A lysine on a surface loop of CLIP-115, a microtubule-associated protein, offers an antibody both a positive charge and a long hydrocarbon stem. Around it lie glycine-rich loops, exposed hydrophobic side chains and several other basic residues. The binder here is an antibody Fv, made of heavy and light variable domains.

Target sequence: GSSGSSGAAEVGDDFLGDFVVGERVWVNGVKPGVVQYLGETQFAPGQWAGVVLDDPVGKNDGAVGGVRYFECPALQGIFTRPSKLTRQPSGPSSG

Starting Fv: VH: QVQLQQSGGGSVKPGGSLKLSCSASGFTITDYTISWVRQTPEKRLEWVASMYSGDIILYPDTVKGRFTISRDTVKNIVYLQMSSLRSEDTAMYYCVRDAEGIDYWGQGTTVTVSS VL: DVLLTQTPLSLPVSLGEQASISCRSSQSLLDSRFVSDDEWYLQKPGQSPKLLIYKDLGRYSGVPDRFSGSGSGTDFTLKISRVEAEDLGIYYCFQYTRALNTFGGGTKLEIK

Backbone model:
């Protein structure tokens, strides 16, 4: 995004990496889930995506450090960078 | 400031038991995943227990049924009860805090299992 | 179960030189779909390990910019652009896969 932009939604990479809450995604191309949070967090700087994974292969239930960002069953939540999300799975190499 | 202060280690014969303690200050233990990680004499790091928020507990197969993680939320202490100890359990045991990465480690407590 | 193989086991360097440490996970074909981001920890002599690199190969707070991580899938690398004396110790990679927390075997960075 440009410095001082009042139209924050016009960031130049909106369509290629601009995920929305509720969207089906794959973390690292391999862990399917649904985005439930996008934004800053209190545990670390920068932009974060909170994802409810289809399987209990995450690390949390939507809260970290006493702050709740979303709600899900235990171990189905994970926080990652939006850059790690894809809208399509990565295939394993066929053997 | 975040601190994890450990105690409770020592020497024990095979088949014995020990209970390790990890006193947390600067944060509430129920707000984070707390894990136990041990470092063998060969300097390998091995995960041995995790307590996640929501009271979900996981162990690797190597210690499942022998080790029990627990906590006292009033005293802000996490415990590791170790039973049926074997010589391969000899290690420096660390309690650790996990907040999307293990950002704080205790000072370590030595456990020696030998006859 | 996942095995993380670090190479080399010992890495002698001169101060000011670049160092490079590799971490490779052993995965069955089915297990490669669950490989997480790589994390890196440094244990200096007489100290507990400390977090260096996590999440999208970012540096933990206070970690100098001479440390960088790279890689994806099953192969990851930690680089130190100019080694300083305070960087000496044992480096461990770490991955979370299918609710398993796995450390690599360690790489000792030491003076040549």
């Amino acid at each position: 995004g440009s410095s001082g932009s009042s139209g924050a939604a016009e960031v130049g990479d909106d369509f290629l990496g601009d995920f929305v809450v509720g969207e089906r995604v794959w973390v690292n191309g391999v862990k399917p889930g649904v985005v439930q949070y996008l934004g800053e967090t209190q545990f670390a700087p920068g932009q974060w995506a909170g994802v409810v994974l289809d399987d209990p292969v995450g690390k949390n239930d939507g809260a970290v450090g006493g702050v709740r960002y979303f709600e899900c069953p235990a171990l189905q939540g994970i926080f990652t960078r939006p850059s790690k999300l894809t809208r399509q799975p990565s295939g394993p190499s066929s053997g | 400031q975040v601190q994890l202060q450990q105690s409770g280690g020592g020497s024990v014969k095979p088949g014995g038991s020990l209970k390790l303690s990890c006193s947390a200050s600067g944060f509430t233990i129920t707000d984070y995943t707390i894990s136990w990680v041990r470092q063998t004499p060969e300097k390998r790091l091995e995960w041995v227990a995790s307590m996640y928020s929501g009271d979900i507990i996981l162990y690797p197969d190597t210690v499942k049924g022998r080790f029990t993680i627990s906590r006292d939320t009033v005293k802000n202490i996490v415990y590791l009860q170790m039973s049926s100890l074997r010589s391969e359990d000899t290690a420096m045991y660390y309690c650790v805090r996990d907040a999307e990465g293990i950002d704080y480690w205790g000072q370590g407590t030595t456990v020696t299992v030998s006859s | 179960d996942v095995l993380l193989t670090q190479t080399p086991l010992s890495l002698p360097v001169s101060l000011g030189e670049q160092a490079s440490i590799s971490c490779r996970s052993s995965q069955s074909l089915l297990d490669s779909r669950f490989v997480s981001d790589d994390e890196w920890y440094l244990q200096k002599p007489g100290q507990s390990p400390k977090l260096l690199i996590y999440k999208d190969l970012g540096r933990y707070s206070g970690v100098p910019d001479r440390f960088s991580g790279s890689g994806s899938g099953t192969d990851f690398t930690l680089k130190i652009s100019r080694v300083e004396a305070e960087d000496l110790g044992i480096y461990y990679c770490f991955q979370y896969t299918r609710a398993l927390n796995t450390f690599g075997g360690g790489t000792k960075l030491e003076i040549k």

All structures and outcomes described here are computed predictions, and none has been measured. Numbering runs sequentially along each chain, not by an antibody scheme. Antibody residues are marked heavy or light, and unmarked residues belong to the target.

In the starting model, Lys59 forms salt bridges with heavy Asp98 and light Glu39, while light Tyr96 rests against it. Light Asp37 and light Asp56 pair with Lys84, and the second heavy-chain loop, CDR-H2, covers Leu75. Each step makes a few swaps in the parent sequence, meaning the best design so far, and is judged against it.

The first step is heavy Thr33→Ile/Leu58→Phe/Ala99→Asn. The original residues only graze Lys59, Leu75 and Val64, respectively. Together the swaps are predicted to be strongly beneficial, and the variant becomes the parent sequence. Heavy Ile33 now packs against Lys59 and heavy Phe58 against Leu75, while heavy Asn99 brushes Phe43, Val64 and Gly65. Light Tyr96 stops packing on Gly58. Larger nonpolar side chains probably fill space beside the lysine stem and the leucine, though no single swap can be credited.

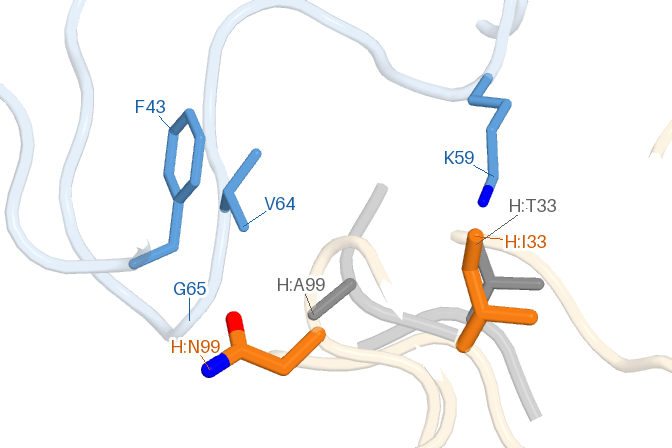
Heavy Thr33→Ile/Ala99→Asn near Phe43, Lys59, Val64 and Gly65, with old side chains gray, new ones orange and target residues blue. Dashes in these pictures mark polar contacts in a single prediction; only those that persist from model to model count as bonds in the text.

Step two combines heavy Tyr32→Leu/Ser53→Gln with light Arg33→Tyr. Heavy Tyr32 lies against Gly65, heavy Ser53 skims Asp61 and Ala74, and light Arg33 skims Lys31 and Val57. The set is predicted to be deleterious, so the parent sequence stays. Heavy Leu32 still covers Gly65, heavy Gln53 hydrogen-bonds to the Ala63 backbone, and light Tyr33 packs on Asp55 and Val57, hydrogen-bonding to the former. These added contacts do not account for the decline.

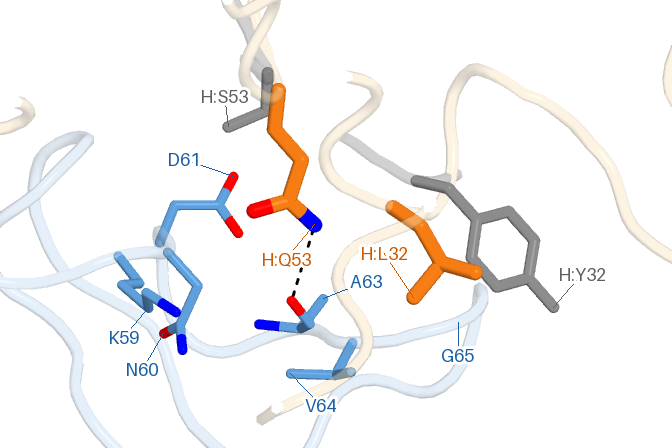
Heavy Tyr32→Leu/Ser53→Gln beside Asp61, Ala63 and Gly65.

Next comes light Val35→Gln/Lys55→Val. Light Val35 has only glancing contact with Lys31 and Ile78, whereas light Lys55 lies along Trp48 and hydrogen-bonds to the Phe79 backbone. The pair is predicted to be strongly deleterious and is dropped. Light Gln35 gains a hydrogen bond from its backbone to Lys31, but light Val55 scarcely reaches Phe79, and the salt bridge between heavy Asp98 and Lys59 disappears. Valine has neither lysine's reach nor its amino group, which may explain part of the cost.

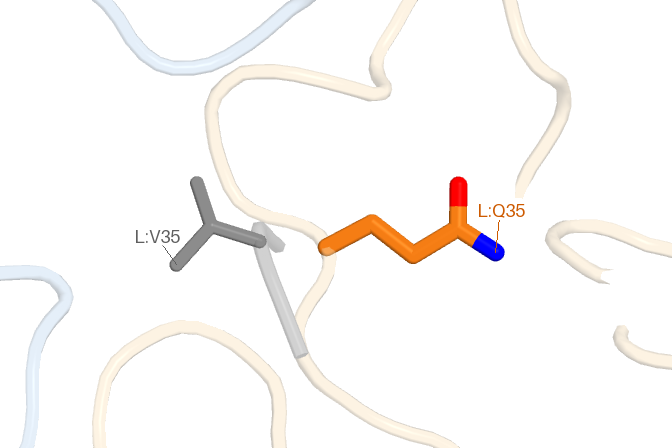
Light Val35→Gln, with the old binder laid onto the new pose and no target residue close enough to draw.

Step four makes heavy Ser53→Thr and light Ser32→Lys/Phe34→Gly. All three sit at the margin: heavy Ser53 by Asp61 and Ala74, light Ser32 by Lys31 and Val57, and light Phe34 by Lys31. This variant, predicted to be markedly deleterious, is set aside. Heavy Thr53 and light Lys32 find no steady partner, and light Gly34 just brushes Val30. So little contact is lost that the cause is unclear, although glycine could loosen CDR-L1 and a new lysine could be repelled by Lys31.

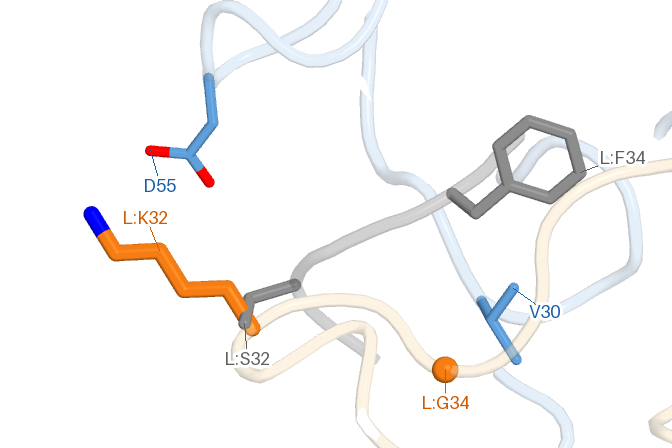
Light Ser32→Lys/Phe34→Gly near Val30 and Asp55, with the old binder laid onto the new pose.

Heavy Asp31→Ser/Tyr32→Asp and light Asp31→Asn make up step five. Heavy Asp31 packs on Gly65 and Gly66 and shares a backbone-to-backbone hydrogen bond with Gly65. Heavy Tyr32 also covers Gly65, and light Asp31 grazes Val30 and Lys31. The effect is predicted to be strongly deleterious, leaving the parent sequence in place. Heavy Ser31 hydrogen-bonds to the Gly66 backbone, heavy Asp32 and heavy Asn99 do so to that of Gly65, and light Asn31 loses touch. Such exposed bonds compete with water and may be poor compensation for close packing on the glycines.

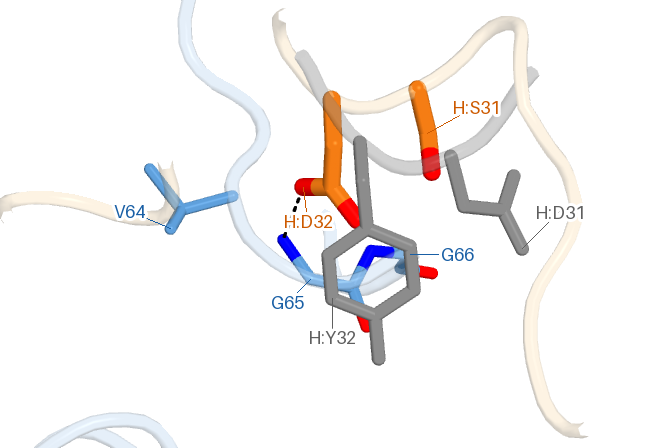
Heavy Asp31→Ser/Tyr32→Asp against Val64, Gly65 and Gly66.

Step six changes CDR-L1 with light Arg33→Asn/Val35→Leu. The arginine brushes Lys31 and Val57, and the valine brushes Lys31 and Ile78. The swaps are predicted to be severely deleterious and are not kept. No reliable bound arrangement emerges, so new contacts cannot be read, and the faint old ones offer no explanation.

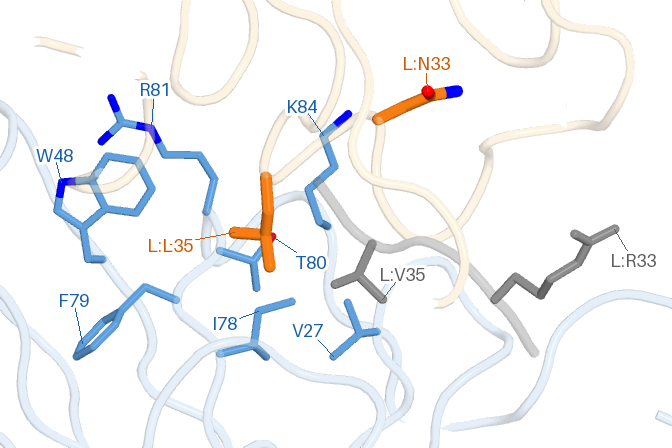
Light Arg33→Asn/Val35→Leu, laid onto the parent's pose, with Trp48, Ile78, Phe79 and Lys84.

Step seven pairs heavy Phe58→Thr with light Tyr54→Phe/Lys55→Val. Heavy Phe58 rests on Leu75. Light Tyr54, a framework residue, packs on Ala44 and hydrogen-bonds to the Phe43 backbone, while light Lys55 engages Trp48 and Phe79. The combination is predicted to be highly deleterious and is discarded. The model cannot place this antibody with confidence, plausibly because it gives up an aromatic ring, a hydroxyl and an amino group from three contact positions at once.

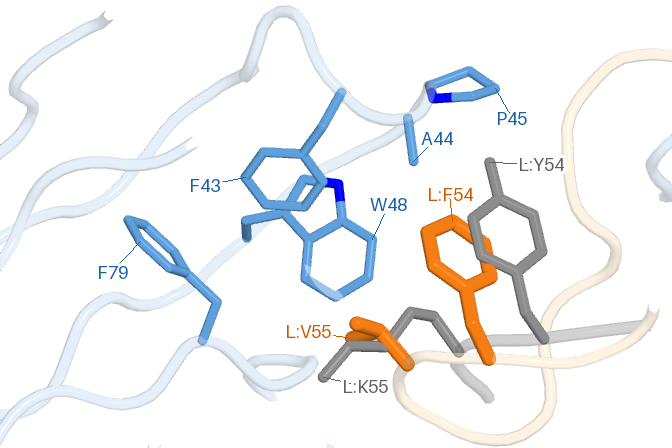
Light Tyr54→Phe/Lys55→Val beside Phe43, Ala44, Trp48 and Phe79.

In step eight the swaps are light Arg33→Asn/Gly58→Thr. The arginine lies loosely by Lys31 and Val57, and the glycine, in CDR-L2, has no steady contact. This pair is predicted to be beneficial and becomes the parent sequence. Light Asn33 keeps the same faint contacts, while light Thr58 packs on Pro45. Threonine supplies a small surface for the proline ring, and removing a positive charge near Lys31 may also help, but the two effects cannot be separated. Since asparagine is accepted here, suspicion for step six shifts toward light Leu35.

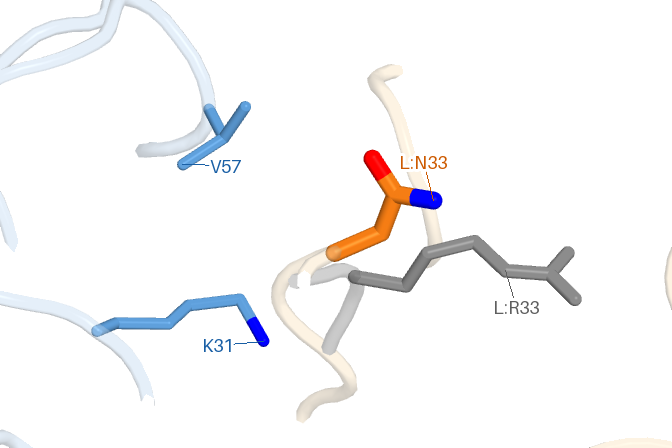
Light Arg33→Asn next to Lys31 and Val57.

Step nine is light Asp31→Asn/Phe34→Arg/Tyr54→Ile. In the current parent sequence, the backbone of light Asp31 hydrogen-bonds to Lys31, and light Phe34 packs on Lys31 and Ile78. Light Tyr54 still holds Phe43 and Ala44. Predicted to be strongly deleterious, the variant goes no further. It yields no dependable complex, perhaps because two aromatic contacts are removed and the loop facing Lys31 becomes more positive.

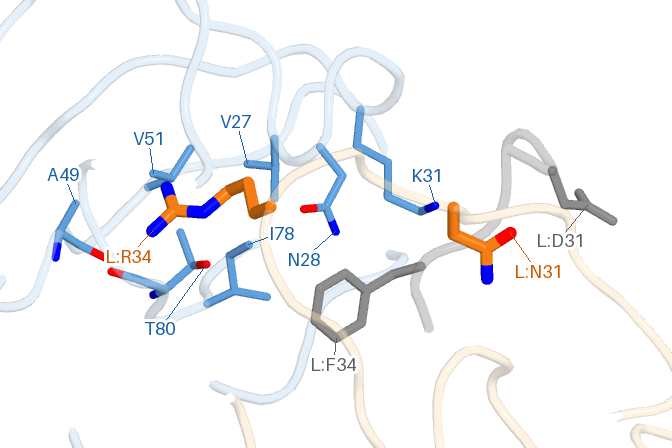
Light Asp31→Asn/Phe34→Arg, laid onto the parent's pose, near Asn28, Lys31 and Ile78.

Step ten makes three conservative swaps, heavy Ile29→Val and light Val35→Leu/Arg98→Lys. Only light Val35 meets the target consistently, grazing Lys31. The result is predicted to be sharply deleterious, and the parent sequence is retained. The binding arrangement becomes uncertain, which the contacts do not explain. Light Leu35 also appeared in step six, hinting that valine helps shape CDR-L1, though this swap is never tested alone.

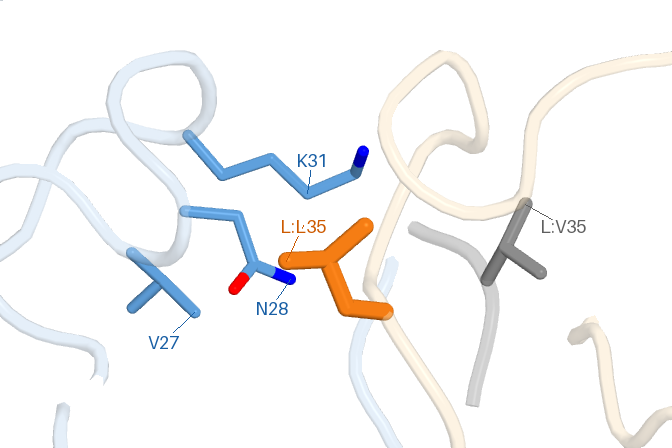
Light Val35→Leu, laid onto the parent's pose, near Val27, Asn28 and Lys31.

Heavy Ser53→Lys joins light Tyr96→Thr in step eleven. The serine skims Asp61 and Ala74, while the tyrosine packs on Lys59 and hydrogen-bonds to the Gly58 backbone. These swaps are predicted to be strongly deleterious and are rejected. No convincing complex forms in the model. Threonine keeps a hydroxyl but is probably too short to deliver it to Gly58 or to cover the lysine stem.

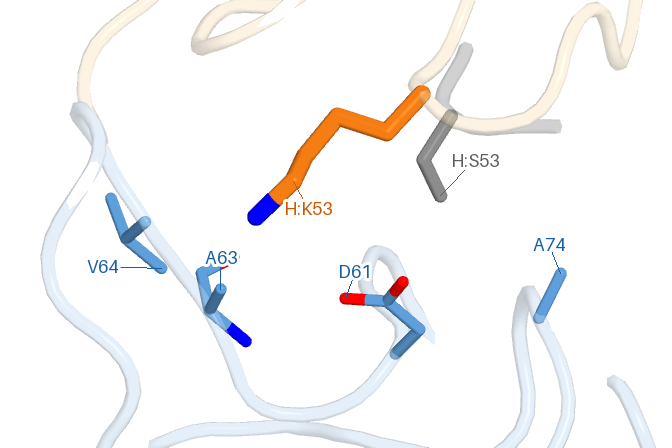
Heavy Ser53→Lys, laid onto the parent's pose, near Asp61, Ala63 and Ala74.

Step twelve shortens three side chains through heavy Thr30→Ser/Ile33→Ala and light Phe34→Gly. Heavy Thr30 has no steady partner, heavy Ile33 leans on Lys59, and light Phe34 covers Lys31 and Ile78. The trimming is predicted to be highly deleterious and is not carried forward. The antibody's placement is left in doubt, as might be expected when nonpolar packing is stripped from two separate patches.

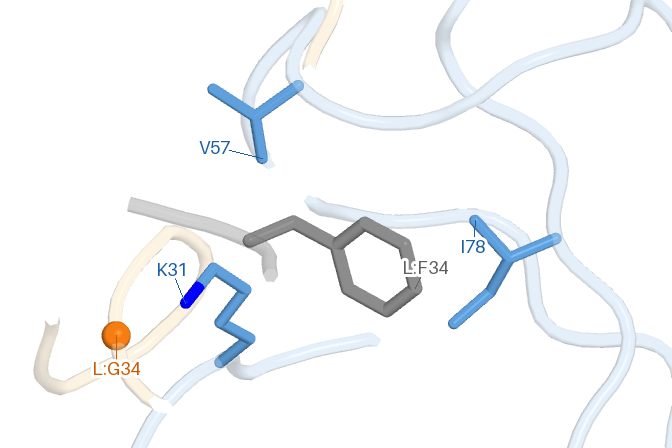
Light Phe34→Gly, laid onto the parent's pose, beside Lys31, Val57 and Ile78.

Step thirteen is light Asp37→Thr/Lys55→Leu/Thr58→Tyr. The aspartate forms a salt bridge with Lys84, the lysine engages Trp48 and Phe79, and the threonine rests on Pro45. The change is predicted to be severely deleterious, so the parent sequence stands. No trustworthy structure of the complex results. Threonine cannot balance the charge of Lys84, leucine's side chain cannot donate a hydrogen bond, and tyrosine may crowd Pro45; any of these could contribute.

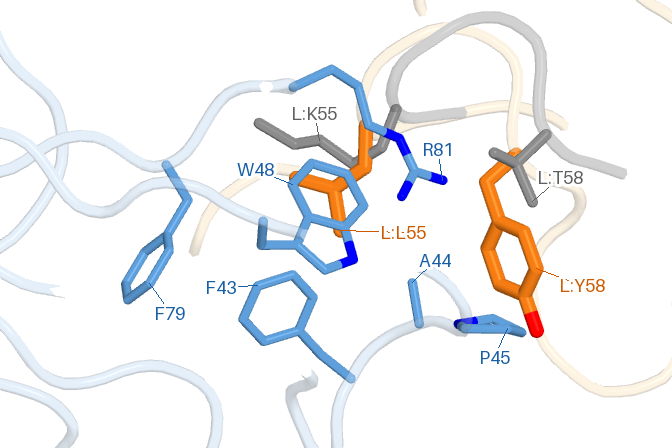
Light Lys55→Leu/Thr58→Tyr near Pro45, Trp48 and Phe79.

Two aromatic rings enter in step fourteen, heavy Ile56→Phe and light Asp56→Tyr. The isoleucine only brushes Ala74 and Leu75, whereas the aspartate packs against Arg81 and forms salt bridges with both Arg81 and Lys84. This variant is predicted to be strongly deleterious and is abandoned. The model settles on no reliable arrangement, with the loss of a carboxylate serving two positive charges the likeliest reason.

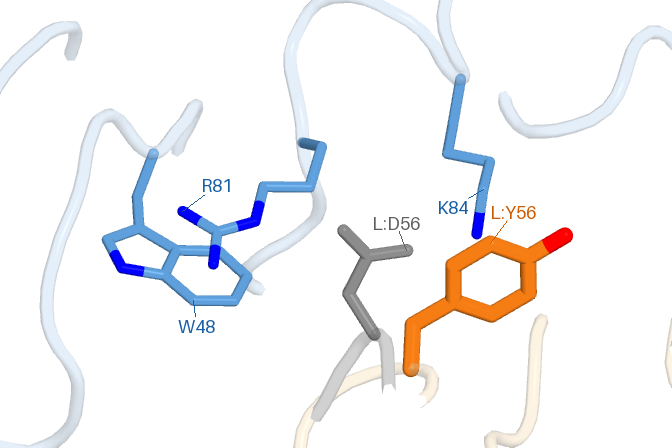
Light Asp56→Tyr, laid onto the parent's pose, with Trp48, Arg81 and Lys84.

Step fifteen introduces heavy Tyr32→Gln/Asp98→Tyr. Heavy Tyr32 covers Gly65, and heavy Asp98, in CDR-H3, pairs with Lys59. The two swaps are predicted to be markedly deleterious and are left behind. Again the complex cannot be modelled confidently. A bulky neutral ring probably deprives Lys59 of a charge partner, and glutamine offers the glycine no comparable flat face.

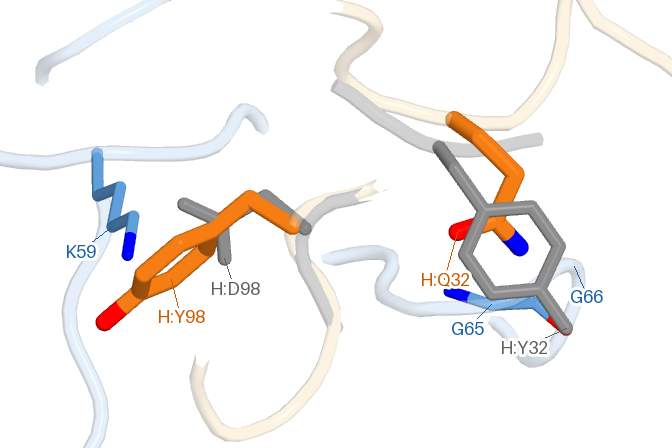
Heavy Tyr32→Gln/Asp98→Tyr, laid onto the parent's pose, by Lys59, Gly65 and Gly66.

Step sixteen is heavy Asp31→Pro/Glu100→Val. Heavy Asp31 makes its backbone hydrogen bond with Gly65 and packs on Gly66, while heavy Glu100 lies against Phe43. The outcome is predicted to be strongly deleterious, and the parent sequence is unchanged. Heavy Pro31 packs on both glycines without that bond, and heavy Val100 still meets Phe43. However, the antibody shifts, breaking the bridge from light Asp56 to Arg81 and parting light Thr58 from Pro45. Local changes in the heavy chain thus seem able to disturb distant light-chain contacts.

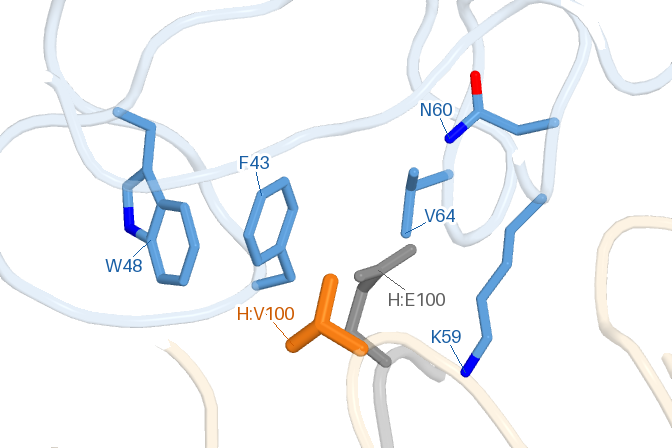
Heavy Glu100→Val among Phe43, Trp48, Lys59 and Asn60.

Step seventeen combines heavy Ser53→Arg with light Val35→Thr/Tyr96→Gln. The serine skims Asp61 and Ala74, the valine grazes Lys31, and the tyrosine holds Gly58 and Lys59. The set is predicted to be highly deleterious and is not adopted. No credible bound structure is found. As in step eleven, loss of the tyrosine ring is a reasonable suspect, but both variants also put a long basic residue at heavy position 53.

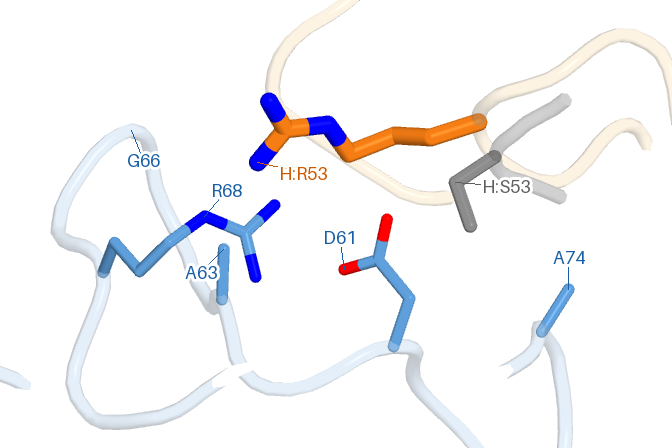
Heavy Ser53→Arg, laid onto the parent's pose, near Asp61, Arg68 and Ala74.

The best design overall is that of step eight, carrying heavy Thr33→Ile/Leu58→Phe/Ala99→Asn and light Arg33→Asn/Gly58→Thr. Together these are predicted to be strongly beneficial relative to the start, and the interface is modelled with confidence.

Final Fv: VH: QVQLQQSGGGSVKPGGSLKLSCSASGFTITDYIISWVRQTPEKRLEWVASMYSGDIIFYPDTVKGRFTISRDTVKNIVYLQMSSLRSEDTAMYYCVRDNEGIDYWGQGTTVTVSS VL: DVLLTQTPLSLPVSLGEQASISCRSSQSLLDSNFVSDDEWYLQKPGQSPKLLIYKDLTRYSGVPDRFSGSGSGTDFTLKISRVEAEDLGIYYCFQYTRALNTFGGGTKLEIK

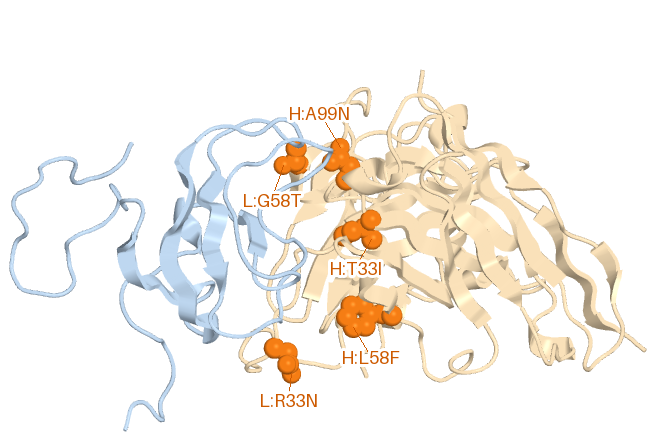
The whole final complex, with the target pale blue, the binder pale orange and side chains that differ from the start as orange spheres.

Because swaps always come in groups, the preference at each position is an inference. The predictions favor enclosing Lys59 with a carboxylate at heavy 98 and nonpolar surface from heavy Ile33, heavy Tyr52 and light Tyr96. They favor acidic residues at light 37 for Lys84 and at light 56 for both Arg81 and Lys84. Aromatic rings suit heavy 58 against Leu75, heavy 32 against Gly65, and light 34 against Lys31 and Ile78. Light Tyr54 and light Lys55 combine packing with hydrogen bonds to the target backbone, heavy Asp31 fits closely against the glycine loop, and a compact threonine at light 58 suits Pro45.

The predictions argue against removing those charge partners, shrinking the packing residues or trading close fit for exposed hydrogen bonds. They also advise caution at heavy Ser53 and light Val35, which make little contact, yet every variant that alters either one is predicted to be deleterious.